# Editing a minibinder against an HPt domain-containing protein

The target is an HPt domain-containing protein from Flavobacteriales.

Target sequence: MSYKHPIDTTFISEQIGDSPEIIVEMSVVFLEVLREYQQSIKEGINSRDFASILLHAHKIKPSLSMFGLKGILEFVIEIEKAAHLEKDIINVLEFSNKVEAELPLIYHQVEEIIDRNS

Starting binder sequence: MLTEKEKKKKEKFEDRKEFIERFYDRILKRLEEAKKSGASPEEIKYYEDMKDGAENLYEALYNKYKNN

All structures and effects of edits described here are inferred from computer predictions, not measured.

## Contacts along the binder's two helices

Is the starting binder predicted to bind better with Arg30→Lys and Leu57→Ile?

No, worse, and no reliable pose emerges. In helix 1, Arg30 hydrogen-bonds to target Gln15; in helix 2, Leu57 rests against target Met26, Val29, Phe30 and Met66. Lysine's shorter reach or isoleucine's branching near the backbone could be responsible.

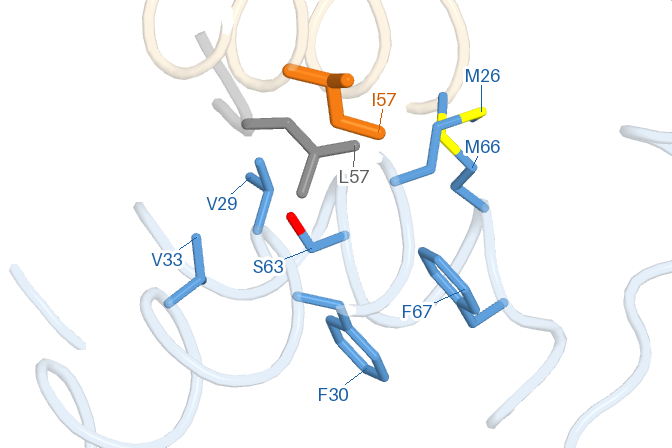
Leu57→Ile near target Met26, Val29, Phe30 and Met66, with the old side chain gray, the new one orange and target residues blue. These views use one predicted model apiece and draw its polar contacts as dashes; the text counts only contacts that most of the models share.

If we introduce Ile27→Val, should we expect the binder to improve?

No, expect no meaningful change. Both helix 1 side chains touch target Gln15, so the extra carbon seems dispensable. Elsewhere, binder Asn56 loses a hydrogen bond. The starting design stays.

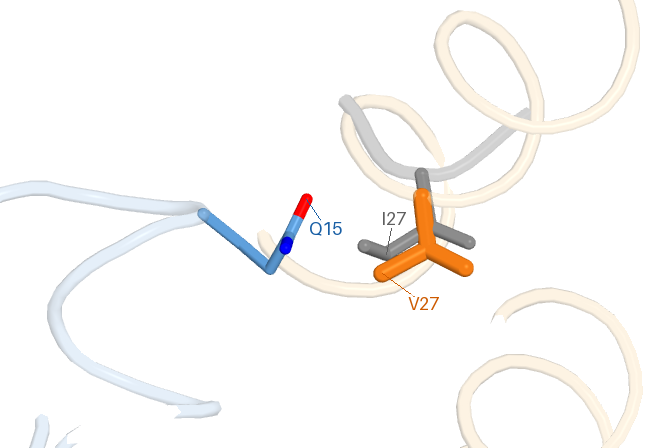
Ile27→Val beside target Gln15.

If we swap in Asn56→Leu and Glu59→Pro, does the modelled binder hold on any differently?

Yes, it loses hold, and its placement becomes uncertain. Asn56 hydrogen-bonds to target Ser63 and the backbone of target Lys59, which leucine's side chain cannot do. Glu59 only grazes the target, but proline may disrupt helix 2.

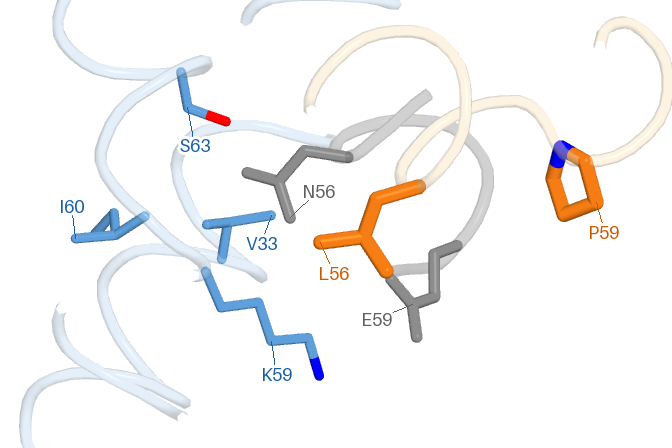
Asn56→Leu and Glu59→Pro near target Val33, Lys59, Ile60 and Ser63.

Does Asp15→Lys give better predicted binding?

Yes, far better. Asp15, in helix 1, has no steady target contact, whereas lysine lies against target Glu21 and forms a salt bridge with it. A positive charge probably suits this acidic patch better than a negative one. Binder Phe19, Arg22 and Met50 also gain contacts. This variant becomes the best design so far, the base for further edits.

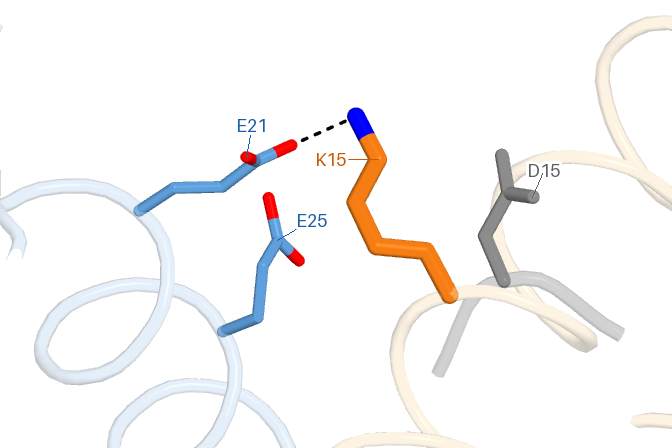
Asp15→Lys near target Glu21 and Glu25.

## Around target Phe11, Gln15 and Met26

With Phe19→Leu and Arg30→Glu, should we expect an improvement?

No, expect a decline. Leu19 keeps the contacts with target Glu21, Ile22 and Glu25 but loses Met26. Glu30 gives up arginine's hydrogen bond to target Gln15. Either loss could matter, and this pair cannot separate them.

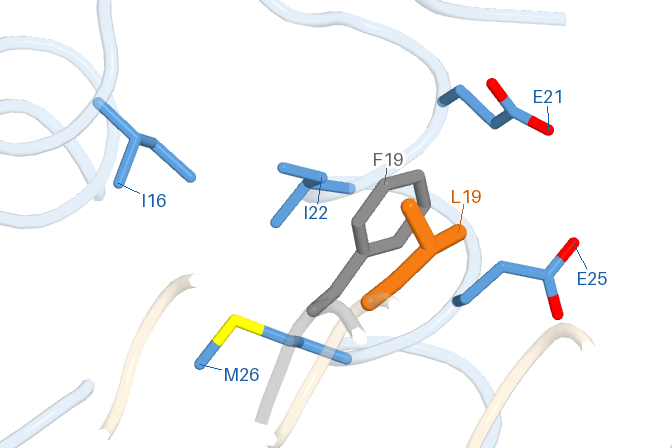
Phe19→Leu among target Ile16, Glu21, Ile22, Glu25 and Met26.

Do Tyr46→His and Asn63→Gln change the predicted hold on the target?

Yes, it weakens. Both edits are in helix 2. His46 still meets target Phe11, though with a smaller, more polar ring, and Gln63 loses asparagine's faint contact with target Glu36. Binder Phe19 and Arg22 also lose hydrophobic contacts, so the cause is unclear.

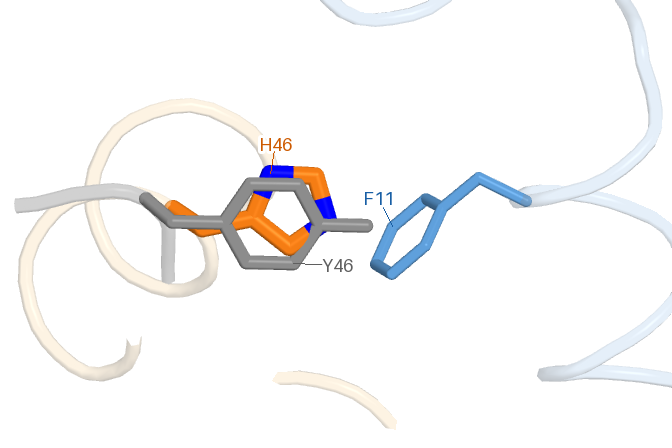
Tyr46→His beside target Phe11.

Does the modelled binder bind better with Arg26→Asn and Tyr47→Trp?

Yes, better. Arg26 leans on target Gln15, while Asn26 hydrogen-bonds to it. In helix 2, Tyr47 has no steady partner, but tryptophan's larger ring reaches target Phe11. Both the polar pairing and the aromatic contact plausibly help, despite some packing lost along helix 1. Both edits join the best design so far.

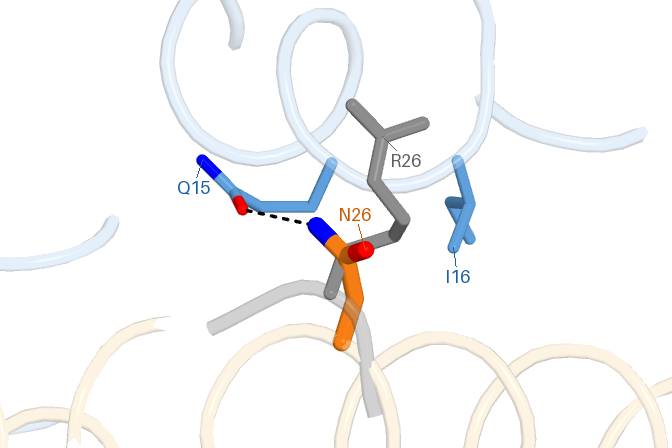
Arg26→Asn near target Gln15 and Ile16.

## Around target Glu25, Val29 and Pro62

If we introduce Arg16→Tyr and Ile20→Val, should we expect the binder to improve?

No, expect a steep decline, with no dependable pose. In helix 1, Arg16 forms a salt bridge with target Glu25 and touches Val29, while Ile20 covers target Met26 and Val29. The variant removes a charge and trims a hydrophobic side chain, and either might unseat the helix.

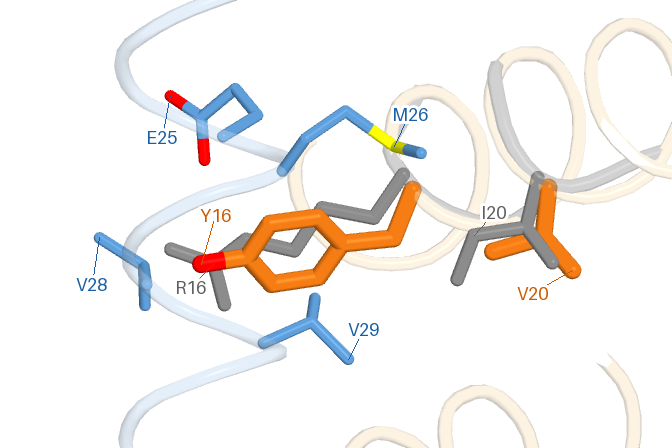
Arg16→Tyr and Ile20→Val, laid onto the earlier design's pose, near target Glu25, Met26, Val28 and Val29.

If we swap in Glu59→His and Ala60→Ile, is the binder predicted to hold on differently?

Yes, it holds much less well. Glu59 by now forms a salt bridge with target Lys59, and histidine makes no steady contact. Ala60 sits against target Glu32 and Val33, which the bulkier isoleucine only brushes. Lost charge pairing and a poorer fit for helix 2 are both possible causes.

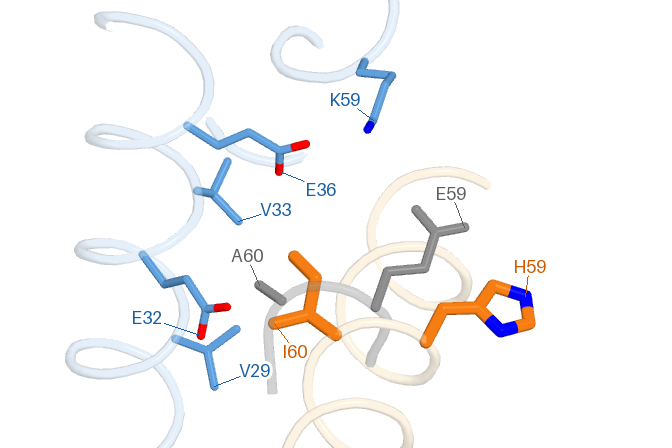
Glu59→His and Ala60→Ile near target Val29, Glu32, Val33, Glu36 and Lys59.

Is binding predicted to be better with Arg22→Glu and Leu61→Asn?

Yes, better. Arg22 only skims target Ile16 and Ile22, whereas Glu22 settles against Ile16. In helix 2, Asn61 keeps leucine's contact with target Val29. Binder Arg16 and Lys64 both gain target Val28, while Asn56 and Leu57 each lose a contact. These changes do not clearly explain the gain or assign it to one edit. The variant becomes the best design so far.

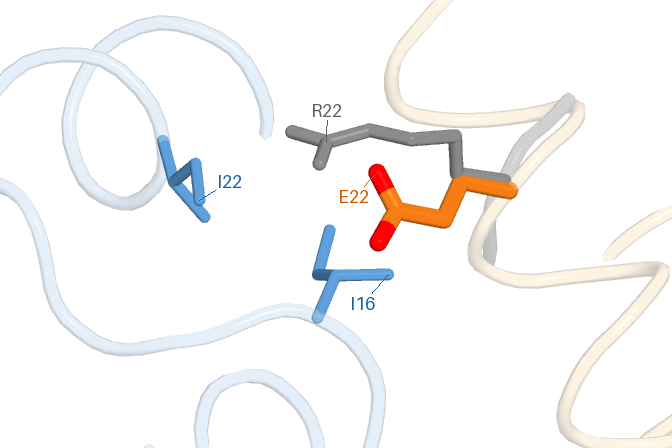
Arg22→Glu near target Ile16 and Ile22.

Should we expect Gly53→Ala to improve the binder?

No, expect little change. Glycine, in helix 2, hardly reaches the target, and the added methyl fits against target Pro62 and Met66. Contacts elsewhere come and go, including losses at target Val28, which may offset that fit. Glycine stays.

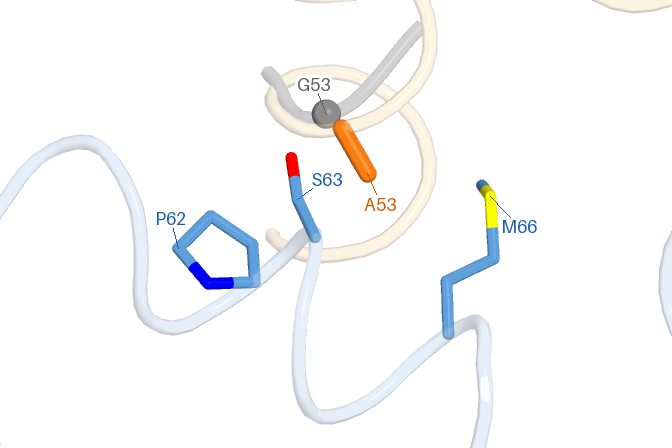
Gly53→Ala near target Pro62, Ser63 and Met66.

With Ile20→Leu and Ala60→Tyr, does the predicted hold change?

Yes, it weakens sharply. Leu20 keeps target Met26 but loses Val29. Tyr60 reaches target Val29 and hydrogen-bonds to Glu32, where alanine simply rested. The pose shifts, and binder Arg16 leaves target Val28 and Val29. The large ring may push the binder out of position, though Leu20 could contribute.

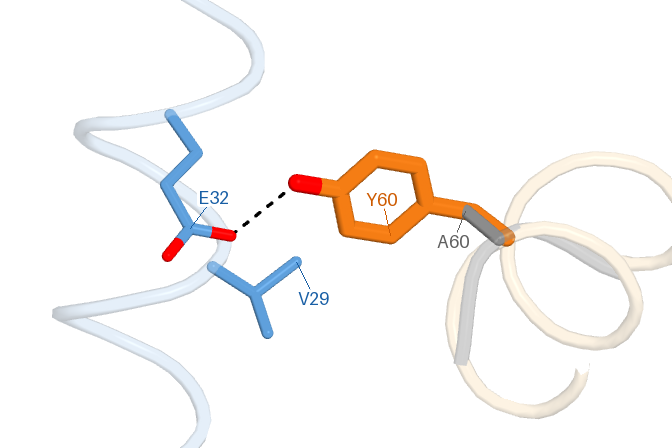
Ala60→Tyr near target Val29 and Glu32, with the old binder laid onto the new pose.

Does the binder bind better in the prediction with Lys12→Leu?

No, far worse. Lys12, in helix 1, forms a salt bridge with target Glu25. Leucine touches target Glu21 and Glu25 but cannot balance their charge. The pose shifts and binder Lys15 loses target Glu21. This single edit suggests that the acidic patch needs a positive partner here.

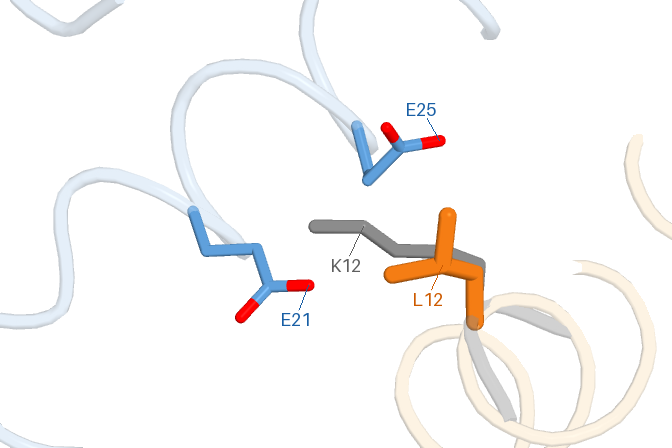
Lys12→Leu near target Glu21 and Glu25, with the old binder laid onto the new pose.

If we introduce Arg16→Tyr and Ala60→Leu, should we expect an improvement?

No, expect a large decline, and the binder cannot be placed with confidence. Tyrosine cannot replace Arg16's salt bridge to target Glu25, and leucine adds bulk where Ala60 meets target Glu32. Both positions have fared badly before, but always alongside another edit, so neither is convicted alone.

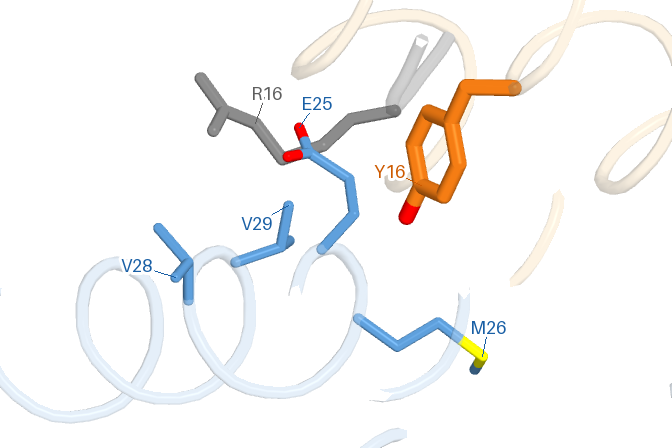
Arg16→Tyr near target Glu25, Met26, Val28 and Val29.

## Near target Glu36, Met66 and Ile22

If we swap in Asn63→Arg, does the modelled binder hold on any differently?

Not really; it holds as before. Asparagine's hydrogen bond to target Glu36 becomes a salt bridge, but arginine also brings positive charge near target Lys59, which loses its bonds to binder Asn56 and Glu59. Gain and cost may cancel, and asparagine stays.

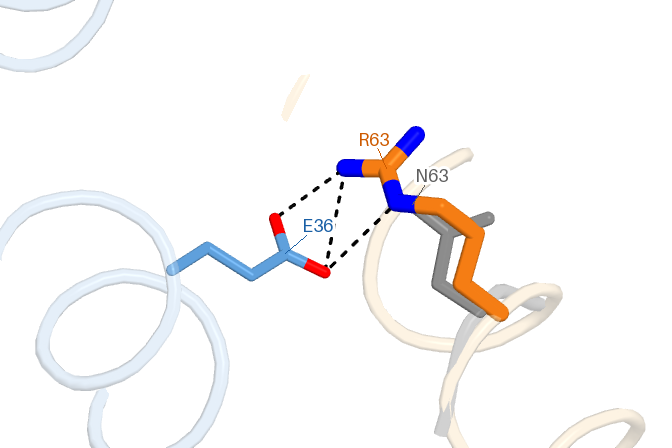
Asn63→Arg beside target Glu36.

Is the binder predicted to bind better with Ala54→Met?

No, worse. Despite its length, methionine only grazes target Met66 from helix 2, as alanine does. Binder Leu57 gains target Met66 while Asn61 loses target Val29. The contacts offer no clear reason for the decline.

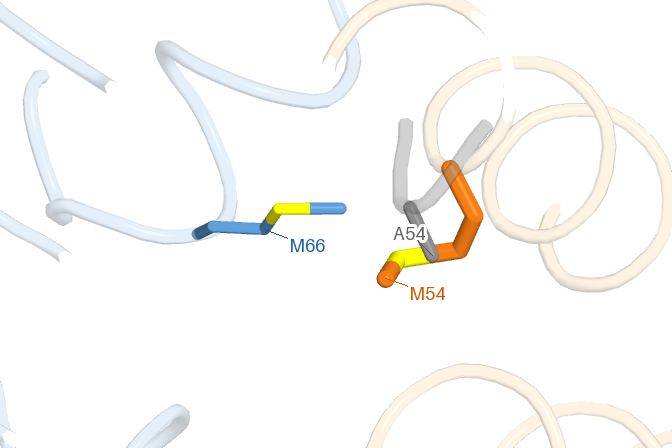
Ala54→Met beside target Met66.

With Phe19→Leu alone, should we expect the binder to improve?

No, expect much the same. Leucine loses target Glu21 but retains Ile22 and Glu25, so the ring seems unnecessary here. That points toward Arg30→Glu in the earlier paired decline, although the surrounding design has since changed. Phenylalanine stays.

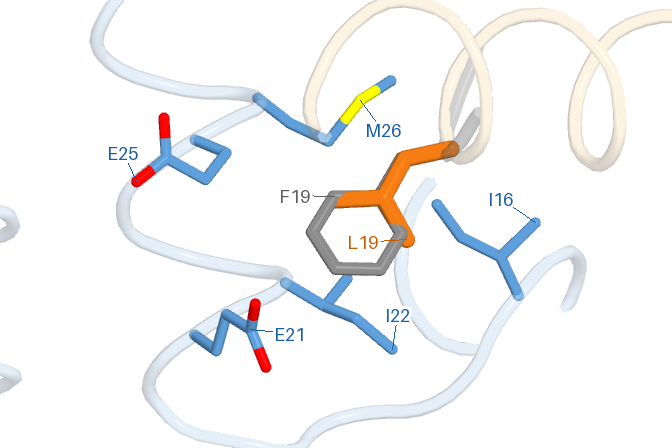
Phe19→Leu among target Ile16, Glu21, Ile22, Glu25 and Met26.

Does Asp49→Glu alter the predicted hold?

Not really. Both acidic side chains in helix 2 make only glancing contact with target Pro62, so the extra length appears to add nothing. Aspartate stays.

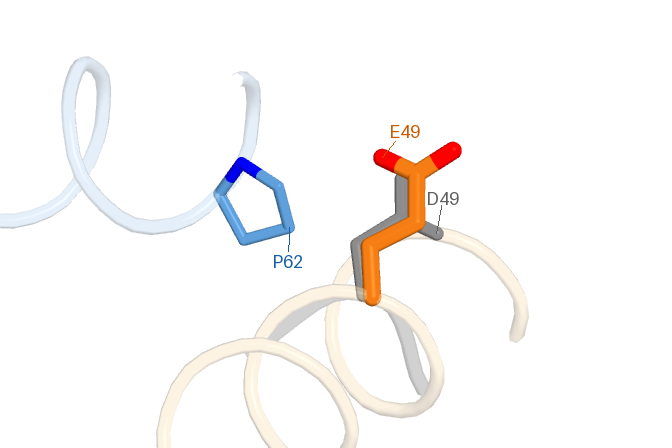
Asp49→Glu beside target Pro62.

## The whole interface

The best design overall carries Asp15→Lys, Arg22→Glu, Arg26→Asn, Tyr47→Trp and Leu61→Asn. It is predicted to bind far better than the starting design, with a confidently modelled interface.

Final binder sequence: MLTEKEKKKKEKFEKRKEFIEEFYDNILKRLEEAKKSGASPEEIKYWEDMKDGAENLYEANYNKYKNN

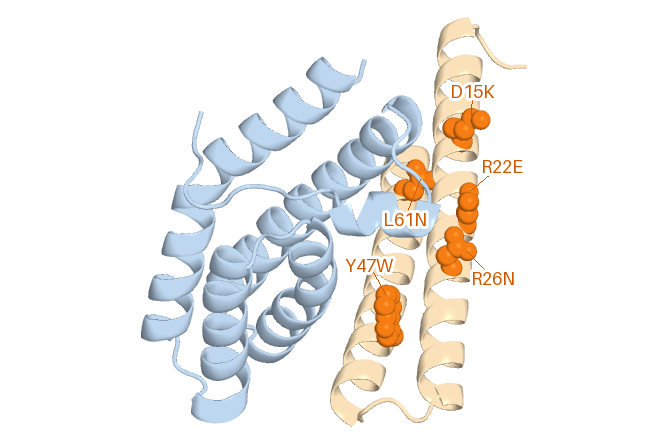
The final complex, with the target pale blue, the binder pale orange and the side chains that differ from the start as orange spheres.

The predictions most clearly favor positive charge facing target Glu21 and Glu25, supplied by binder Lys12, Lys15 and Arg16. Single edits support lysine at both 12 and 15, although Lys15 ends up resting against Glu21 without its earlier salt bridge.

They also favor hydrophobic cover for target Phe11, Met26, Val29 and Met66, shared among binder Ile20, Phe23, Ile27, Tyr46, Trp47, Met50 and Leu57. Phe23 reaches most widely but is never edited. Position 19 accepts leucine as well as phenylalanine, and position 27 accepts valine in the starting design.

Around this core, the favored design pairs binder Asn26 with the backbone of target Gln15, Asn56 and Glu59 with target Lys59, and Asn63 with target Glu36. Its Glu22 and Asn61 lie against target Ile16 and Val29, though their benefit is seen only together.

The predictions argue against aspartate at binder position 15, leucine at 12 and methionine at 54. Paired edits also counsel against tyrosine at 16, reshaping Ile20, proline in helix 2 and bulky replacements for Ala60. A new contact or salt bridge need not improve predicted binding, particularly when existing ones are lost.